Researcher: Which surface of the target does this nanobody cover?

Modeller: A patch of strands and adjoining loops, with the edge of a helix, on the flagellar brake protein YcgR from Thauera aminoaromatica. All structures and binding effects here come from prediction, not laboratory measurement.

Researcher: The target sequence is: MAELSTPSPASPAPLDGGRGDELEKFTLRGARQILQLLQDLITHRGLITAHTGGGHSFMTAVLKVDEERGRVVLDPSPDPQANRRALAAPRLTCVTQLDGIRIQFPLVGLGEGQDKGRPALFAPLPAEMLRLQRREFYRLQVPLAHELSCLLKAEDLARKPVEVSARVIDIGAGGVAVVVPTGAAEFVIGGTLPACRLALPDGEPIELDLEVRNLNRQTQRNGTEQLRVGLRFAALPRAADTRIQRYIFKTERALNAKARGGL

The starting nanobody is: QVQLVESGGGMVQPGGSLRLSCAASGFTFREYAMSWVRRAPGKGPEWVSFISPLGGSEDYADSVKGRFTISRDNAKNTLYLQMNSLKPEDTALYYCARDIDLRNSGKFDIWGQGTQVTVSS

Co-folded model of the target and the binder:
């Protein structure tokens, strides 16, 4: 008989509210964005740790969103003491994850009642939700053995089209950094390079549009000058994003295993 | 392979008690609401009881309120139905069933084979 699936990960502690300005860029306040994120939690059956204060918490889930009444419906705890703490708390701090992305939001005005004759907890929709996509800041340093390249469709000084095969030196969820020989093409910060091709080891090259974000000159050990070009993914299809994340994850695991084992 | 396997049925006298169990495998049990449904001879299915994914919310058909208690042990992936003060009208094949979403739609996608409960003198 097959084993049951692994438990969903839950973050045990909420982020400190005193660092709210650092988190503001990850904070959703639009009603439509909040409704969609709550609906995503329902669809993916996300388990939530609800913190009631004093080091106490309980597990819950969003059962539905009552958009007409502007409230969320939560699964009560089977522990009556946890429910009493939740109802007495001035706010609940809810923490969960969705596809590896940390979600945190407050609920105030929690009450108990019935939803279609079934016990439930209720609260007004949160005014804000934190959606922390930490992987957007991570940049994997690409091992030379992988020989990752990106074919750039750029222009020379005379504005003639040129294709430049650039070595990828780092890659993250939001973009890549590449190196090219100085003078191979003309790059302009804010410029768009359409229909570039990113070669990953696991299949056909990915066609994507890139935006130039930064330029740095570098001198190699042999004295050769090269240009480091920071490129943002302008629009990344979900399938391409999945392949990039899979490459990053697999490479990180391999590098970590090598570092621990030394072999 | 998703499975629900009921057990604990049998023959009892009126006024007796039975405890039904349902072993779940092949899916994340604590993510789903669960129900007991019964089918009496010659009748269609009758919903009996409901429990929410984490066990904080229960519901019962009027015909069994006060006599039946649903529970779940998410660490053991097992659903239970304690049936007390049994009546001949409770004679049926009892199934555990999994809800297909958290919106409480009342649609069940996976059923067990059922366990027979017979209440007679």
């Amino acid at each position: 008989m097959a084993e049951l699936s692994t438990p969903s990960p839950a973050s045990p502690a909420p982020l400190d509210g005193g660092r709210g300005d650092e988190l503001e860029k990850f904070t959703l306040r639009g009603a439509r964005q909040i409704l969609q994120l709550l609906q995503d939690l329902i669809t993916h059956r996300g388990l939530i740790t609800a913190h009631t204060g004093g080091g106490h918490s309980f597990m819950t889930a969003v059962l539905k969103v009552d958009e007409e009444r502007g409230r969320v419906v939560l699964d009560p705890s089977p522990d009556p003491q946890a429910n009493r703490r939740a109802l007495a708390a001035p706010r609940l701090t809810c923490v969960t994850q969705l596809d590896g992305i940390r979600i945190q939001f407050p609920l105030v005005g929690l009450g108990e009642g019935q939803d279609k004759g079934r016990p439930a907890l209720f609260a007004p929709l949160p005014a804000e939700m934190l959606r922390l996509q930490r992987r957007e800041f991570y940049r994997l340093q690409v091992p030379l053995a992988h020989e990752l390249s990106c074919l750039l469709k750029a222009e020379d000084l005379a504005r003639k089209p040129v294709e430049v095969s650039a070595r990828v030196i780092d890659i993250g969820a939001g973009g890549v950094a590449v190196v090219v020989p100085t003078g191979a093409a003309e790059f302009v910060i804010g410029g768009t390079l359409p229909a570039c091709r990113l070669a990953l080891p696991d299949g056909e090259p990915i066609e994507l549009d890139l935006e130039v974000r930064n330029l740095n000159r570098q001198t190699q050990r042999n004295g050769t000058e090269q240009l480091r070009v920071g490129l943002r993914f302008a629009a990344l299809p979900r399938a391409a994003d999945t392949r990039i994340q899979r490459y990053i994850f697999k490479t990180e695991r391999a590098l970590n295993a090598k570092a621990r084992g030394g072999l | 392979q998703v499975q629900l396997v009921e057990s604990g049925g049998g023959m009892v006298q009126p006024g007796g008690s039975l405890r039904l169990s349902c072993a779940a495998s092949g899916f994340t049990f604590r993510e789903y609401a669960m129900s007991w449904v019964r089918r009496a001879p010659g009748k269609g299915p009758e919903w009996v009881s409901f429990i929410s994914p984490l066990g904080g919310s229960e519901d019962y058909a009027d015909s069994v309120k006060g006599r039946f208690t649903i529970s779940r042990d998410n660490a053991k992936n097992t659903l239970y139905l304690q049936m007390n003060s049994l009546k001949p009208e409770d004679t049926a094949l009892y199934y555990c069933a999994r809800d297909i979403d958290l919106r409480n739609s009342g649609k069940f996608d996976i059923w067990g084979q059922g366990t027979q409960v017979t209440v007679s003198s």

Numbering is sequential along each chain, with no antibody scheme. Each candidate is compared with the template, the best design so far.

Binder R103, in CDR3, only grazes target I42, L63 and K64. Does R103W favour or disfavour binding?

Modeller: It favours predicted binding and becomes the template. W103 packs against target L63 and R118 and hydrogen-bonds to target D115. The broad indole probably covers this surface better, and it removes a positive charge near the target's K64 and R118.

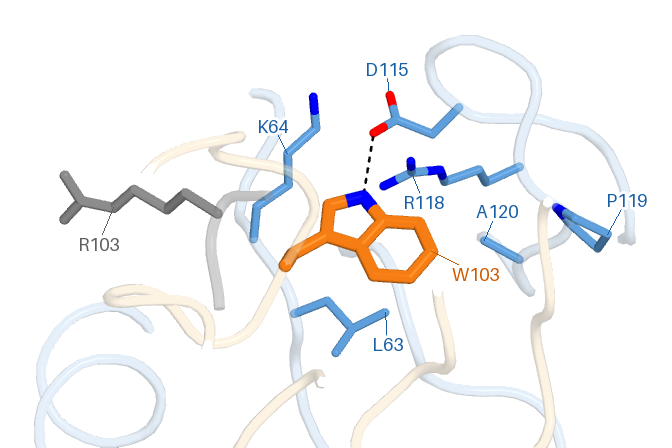
R103W with the old binder overlaid on the new pose, showing the old side chain in gray, the new in orange, and target residues including L63, D115 and R118 in blue. Throughout, dashed lines are the polar contacts of just the one model drawn; the text goes by what most predictions agree on, which may be fewer bonds.

Researcher: Binder F50, in CDR2, rests against target R118. Does the F50L variant lose affinity?

Modeller: No, predicted affinity is roughly preserved, and the template keeps F50. Leucine still meets target R118, while binder W103 gains a backbone hydrogen bond to that arginine and binder N104 bonds to target K116. A smaller hydrophobic residue seems adequate here.

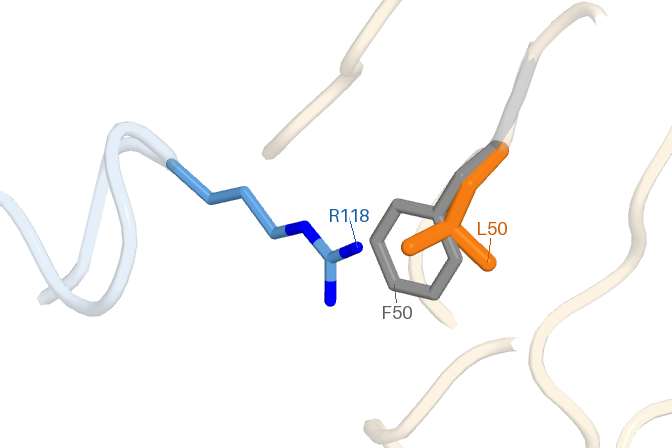
F50L beside target R118, with the old binder overlaid on the new pose.

Researcher: At that same contact with target R118, does F50Y weaken or strengthen binding?

Modeller: It strengthens modelled binding and is carried forward. Y50 still lies against target R118, and binder G56 gains a backbone hydrogen bond to target D75. The hydroxyl has no evident target partner, so the benefit may come from how CDR2 settles.

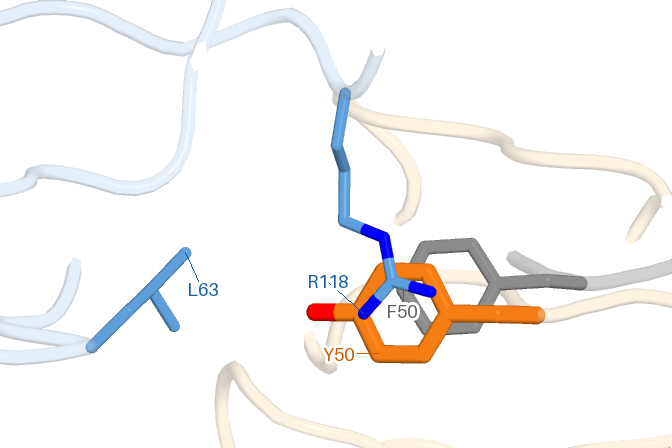
F50Y with target L63 and R118.

Researcher: Binder E58, in CDR2, just brushes target P119. Comment on whether E58F favours or disfavours binding.

Modeller: It is predicted to do neither, so E58 stays. The ring packs against target P119, and binder E31 and S52 pick up contacts with target L47 and L63, respectively. However, binder L54 leaves target L47 and binder W103 loses its bond to target D115. The gains and losses may cancel.

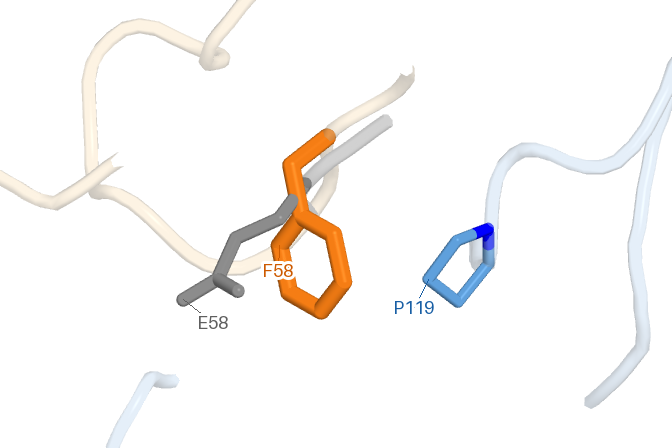
E58F with target P119.

Researcher: Binder G56, in CDR2, makes that backbone hydrogen bond to target D75. Does the G56L variant lose affinity?

Modeller: Yes, predicted affinity falls sharply, and the template is unchanged. No reliable bound arrangement emerges, so there are no new contacts to interpret. Glycine may allow a backbone turn or a close approach that leucine cannot.

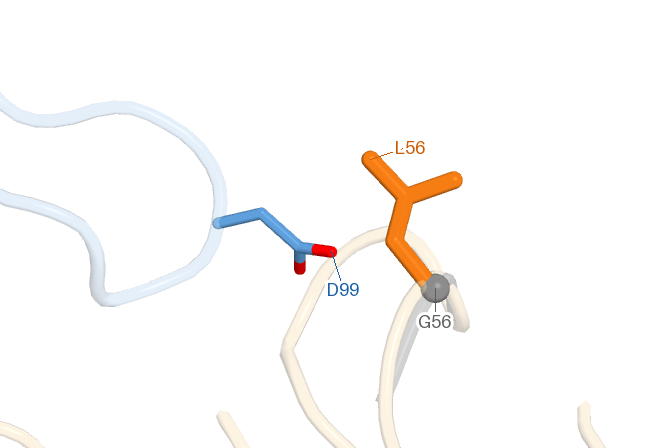
G56L with target D99, the old binder overlaid on the new pose.

Researcher: Binder P53, also in CDR2, sits against target L63. Does P53K weaken or strengthen binding?

Modeller: It greatly weakens computed binding, so proline stays. Lysine only skims target R45, A61 and D75. Binder S57 gains packing with target P119 and binder W103 bonds to the backbone of target D115, but binder G56, L102 and W103 lose contacts with target D75, L63 and K64, respectively. Proline probably both shapes the loop and suits the hydrophobic surface.

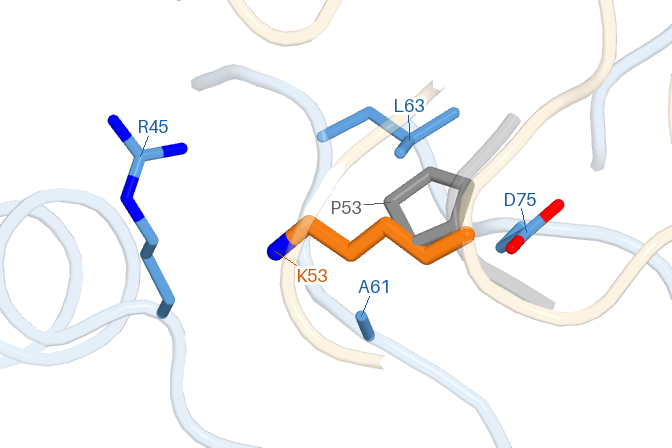
P53K with target R45, A61, L63 and D75.

Researcher: Back at binder E58, with its faint contact to target P119, does E58K favour or disfavour binding?

Modeller: It favours binding in the prediction and joins the template. Lysine hardly reaches target P119 either, so the contacts don't explain the gain. Since neutral phenylalanine makes little difference, a longer-range effect of positive charge is one possibility.

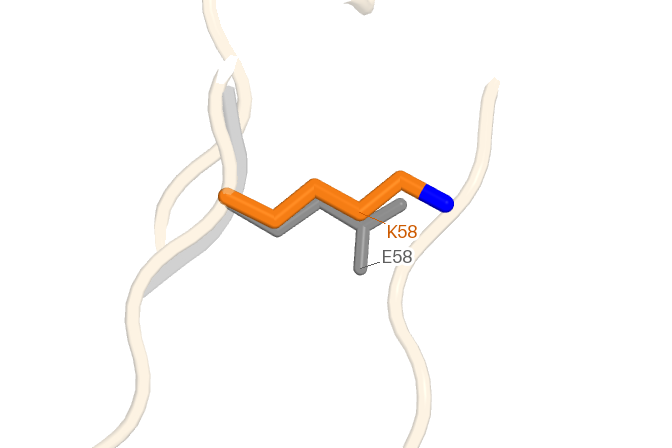
E58K, with no target residue close enough to be drawn.

Researcher: Binder P53 meets target L63, while binder L54 lies against target L47, M59, T60 and D75, with a backbone hydrogen bond to that aspartate. Does the P53N/L54K variant lose affinity?

Modeller: Yes, a large loss is predicted, and neither substitution is kept. The nanobody cannot be placed with confidence. Polar and charged side chains probably suit this largely hydrophobic patch poorly, though their separate effects are unknown.

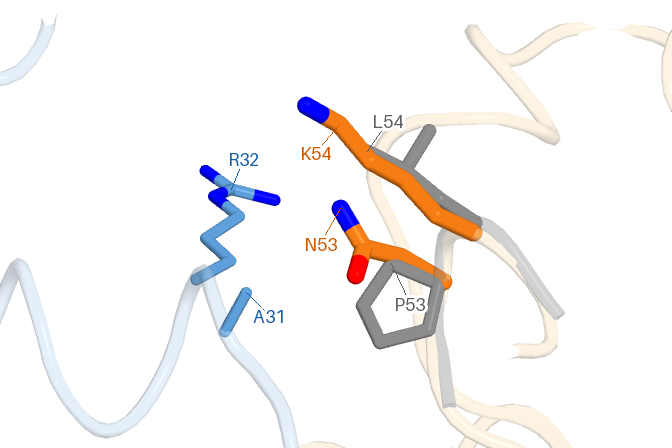
P53N/L54K with target A31 and R32, the old binder overlaid on the new pose.

Researcher: Binder R30, in CDR1, leans on target L47. Does R30I weaken or strengthen binding?

Modeller: Neither; predicted binding is steady, and R30 remains. Isoleucine keeps the contact with target L47, while binder L54 loses it. Near the target's N-terminus, binder K58 forms a salt bridge with target E3, and binder S71 and Y80 touch target E3 and A2, without net benefit. Either side chain at position 30 seems to offer enough nonpolar surface.

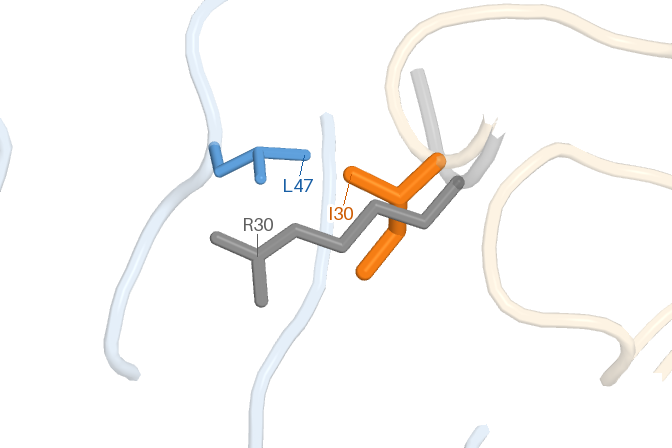
R30I with target L47.

Researcher: Binder Y50 packs against target R118, which binder S105 in CDR3 scarcely reaches. Comment on whether Y50Q/S105W favours or disfavours binding.

Modeller: It strongly disfavours modelled binding, so the template stands. Binder Q50 and S57 hydrogen-bond to target R118 and binder S52 meets target L63, but binder W105 finds no stable partner. Binder D59 loses its salt bridge to target R118, binder W103 its bond to target D115, and binder L102 its contact with target I42. The arrangement around the arginine is probably disturbed, though neither substitution can be blamed alone.

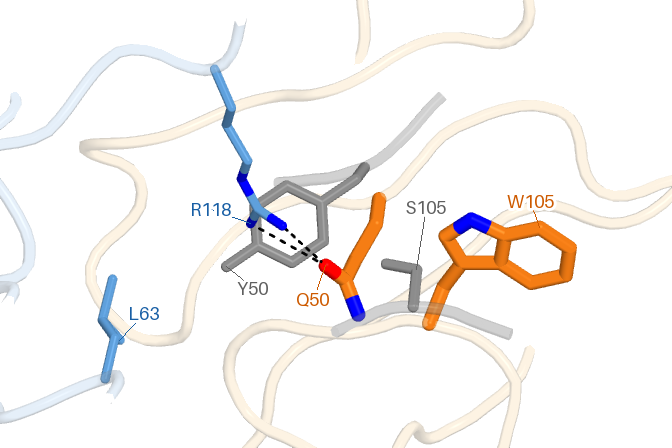
Y50Q/S105W with target L63 and R118.

Researcher: In the template, binder N104 and S105 both touch target R118 only lightly. Does the N104D/S105T variant lose affinity?

Modeller: No, it gains slightly in predicted affinity and becomes the template. D104 forms a salt bridge with target K64, and T105 hydrogen-bonds to target R118. An acid and a hydroxyl plausibly suit these basic residues, but the small gain belongs to the pair.

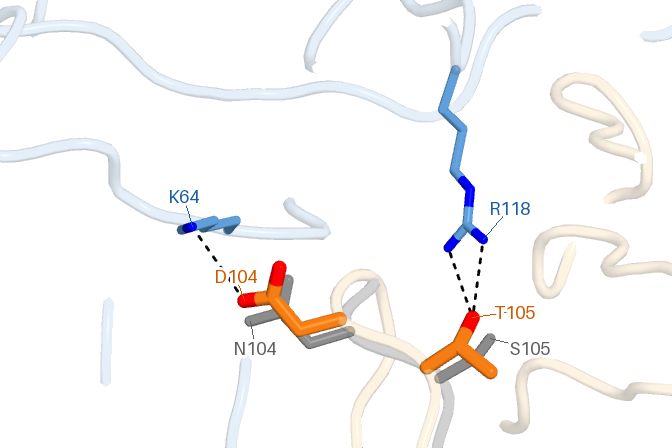
N104D/S105T with target K64 and R118.

Researcher: Binder S57, in CDR2, hydrogen-bonds to the backbone of target P119. Does S57I weaken or strengthen binding?

Modeller: It weakens predicted binding, and serine stays. Isoleucine packs against target P76, R118 and A120, while binder E31 replaces binder L54 against target L47. The added packing apparently fails to make up for the lost hydroxyl bond.

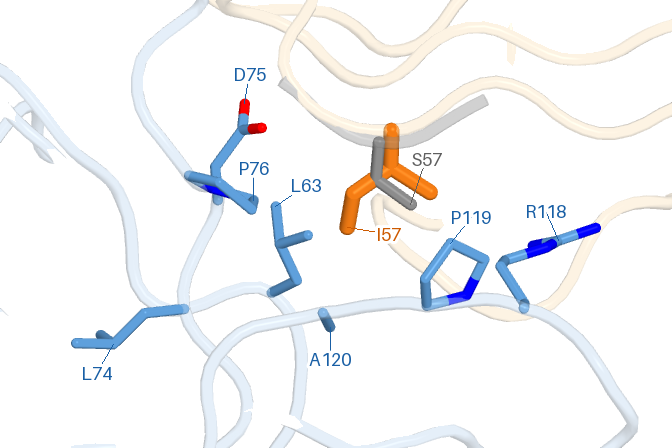
S57I with target residues including P76, R118, P119 and A120.

Researcher: Returning to binder G56 and its backbone bond to target D75, does G56D favour or disfavour binding?

Modeller: It heavily disfavours computed binding and is dropped. There is no trustworthy pose. Repulsion from target D75 could contribute, but uncharged leucine also fares very badly, so a need for glycine's size or flexibility better fits both candidates.

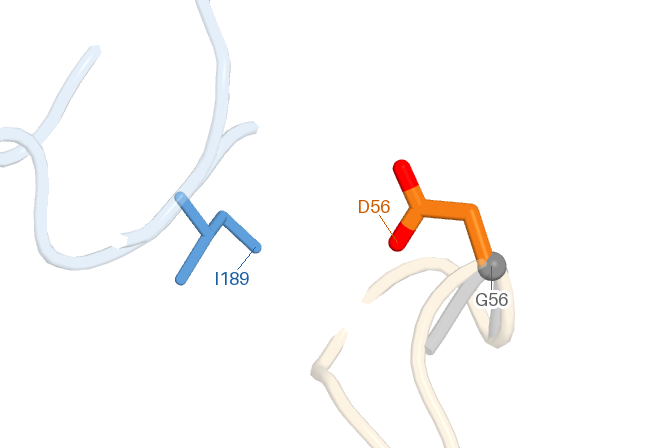
G56D with target I189, the old binder overlaid on the new pose.

Researcher: Binder S57 still bonds to the backbone of target P119. Does the S57L variant lose affinity?

Modeller: Yes, much of the predicted affinity is lost, and S57 is retained. Leucine contacts target P76 and A120, and binder E31 ends up near the like-charged target E3. As with isoleucine, the likely cost is a bulky group replacing a hydrogen bond, though the contacts don't clearly explain why leucine fares worse.

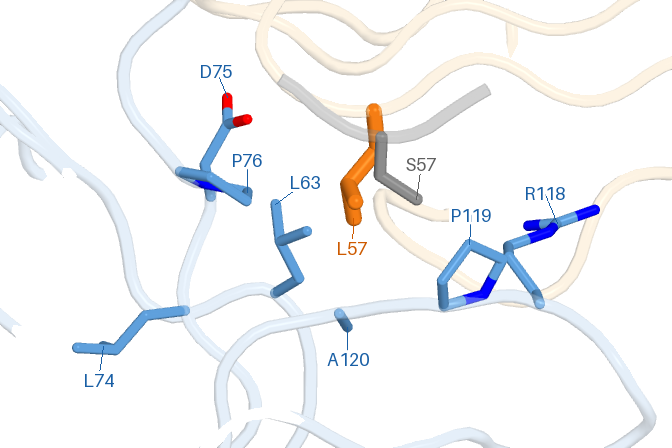
S57L with target residues including P76, P119 and A120.

Researcher: Which design is best overall?

Modeller: The one carrying F50Y/E58K/R103W/N104D/S105T. Its predicted binding is far better than the starting nanobody's, and its interface is modelled with confidence.

Its sequence is: QVQLVESGGGMVQPGGSLRLSCAASGFTFREYAMSWVRRAPGKGPEWVSYISPLGGSKDYADSVKGRFTISRDNAKNTLYLQMNSLKPEDTALYYCARDIDLWDTGKFDIWGQGTQVTVSS

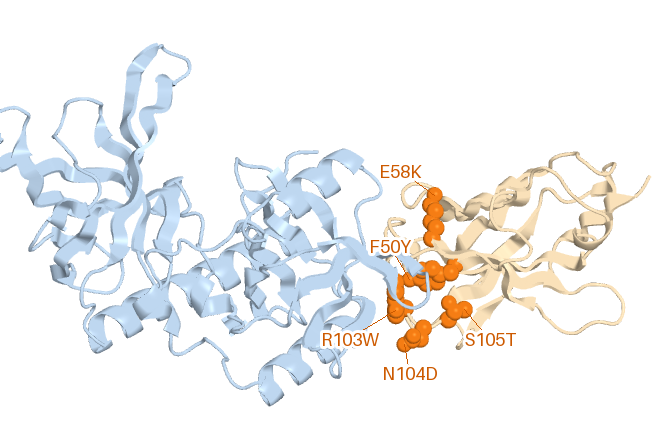
The whole final complex, with the target pale blue, the binder pale orange, and side chains that differ from the start as orange spheres.

Researcher: What does this target want from a binder?

Modeller: The predictions favour an interface carried by CDR2 and CDR3. In CDR3, they favour tryptophan at 103, which spreads over target L63, K64, V73, D115, R118 and A120. An acid at 104 paired with threonine at 105 adds a little beside target K64 and R118. That arginine also meets binder D59 through a salt bridge, and binder position 50, where tyrosine is preferred to phenylalanine or leucine.

Elsewhere in CDR2, they favour proline at 53 and leucine at 54 against the hydrophobic patch, although 54 changes only in a pair. Glycine at 56 joins binder S52 in bonding to target D75, and a small hydroxyl side chain at 57 bonds to the backbone of target P119. Lysine is preferred at binder position 58 for unclear reasons, while position 30 accepts arginine or isoleucine.

In the binder, the predictions argue against replacing G56, putting lysine at 53, placing bulky hydrophobic residues at 57, or using the P53N/L54K and Y50Q/S105W pairs.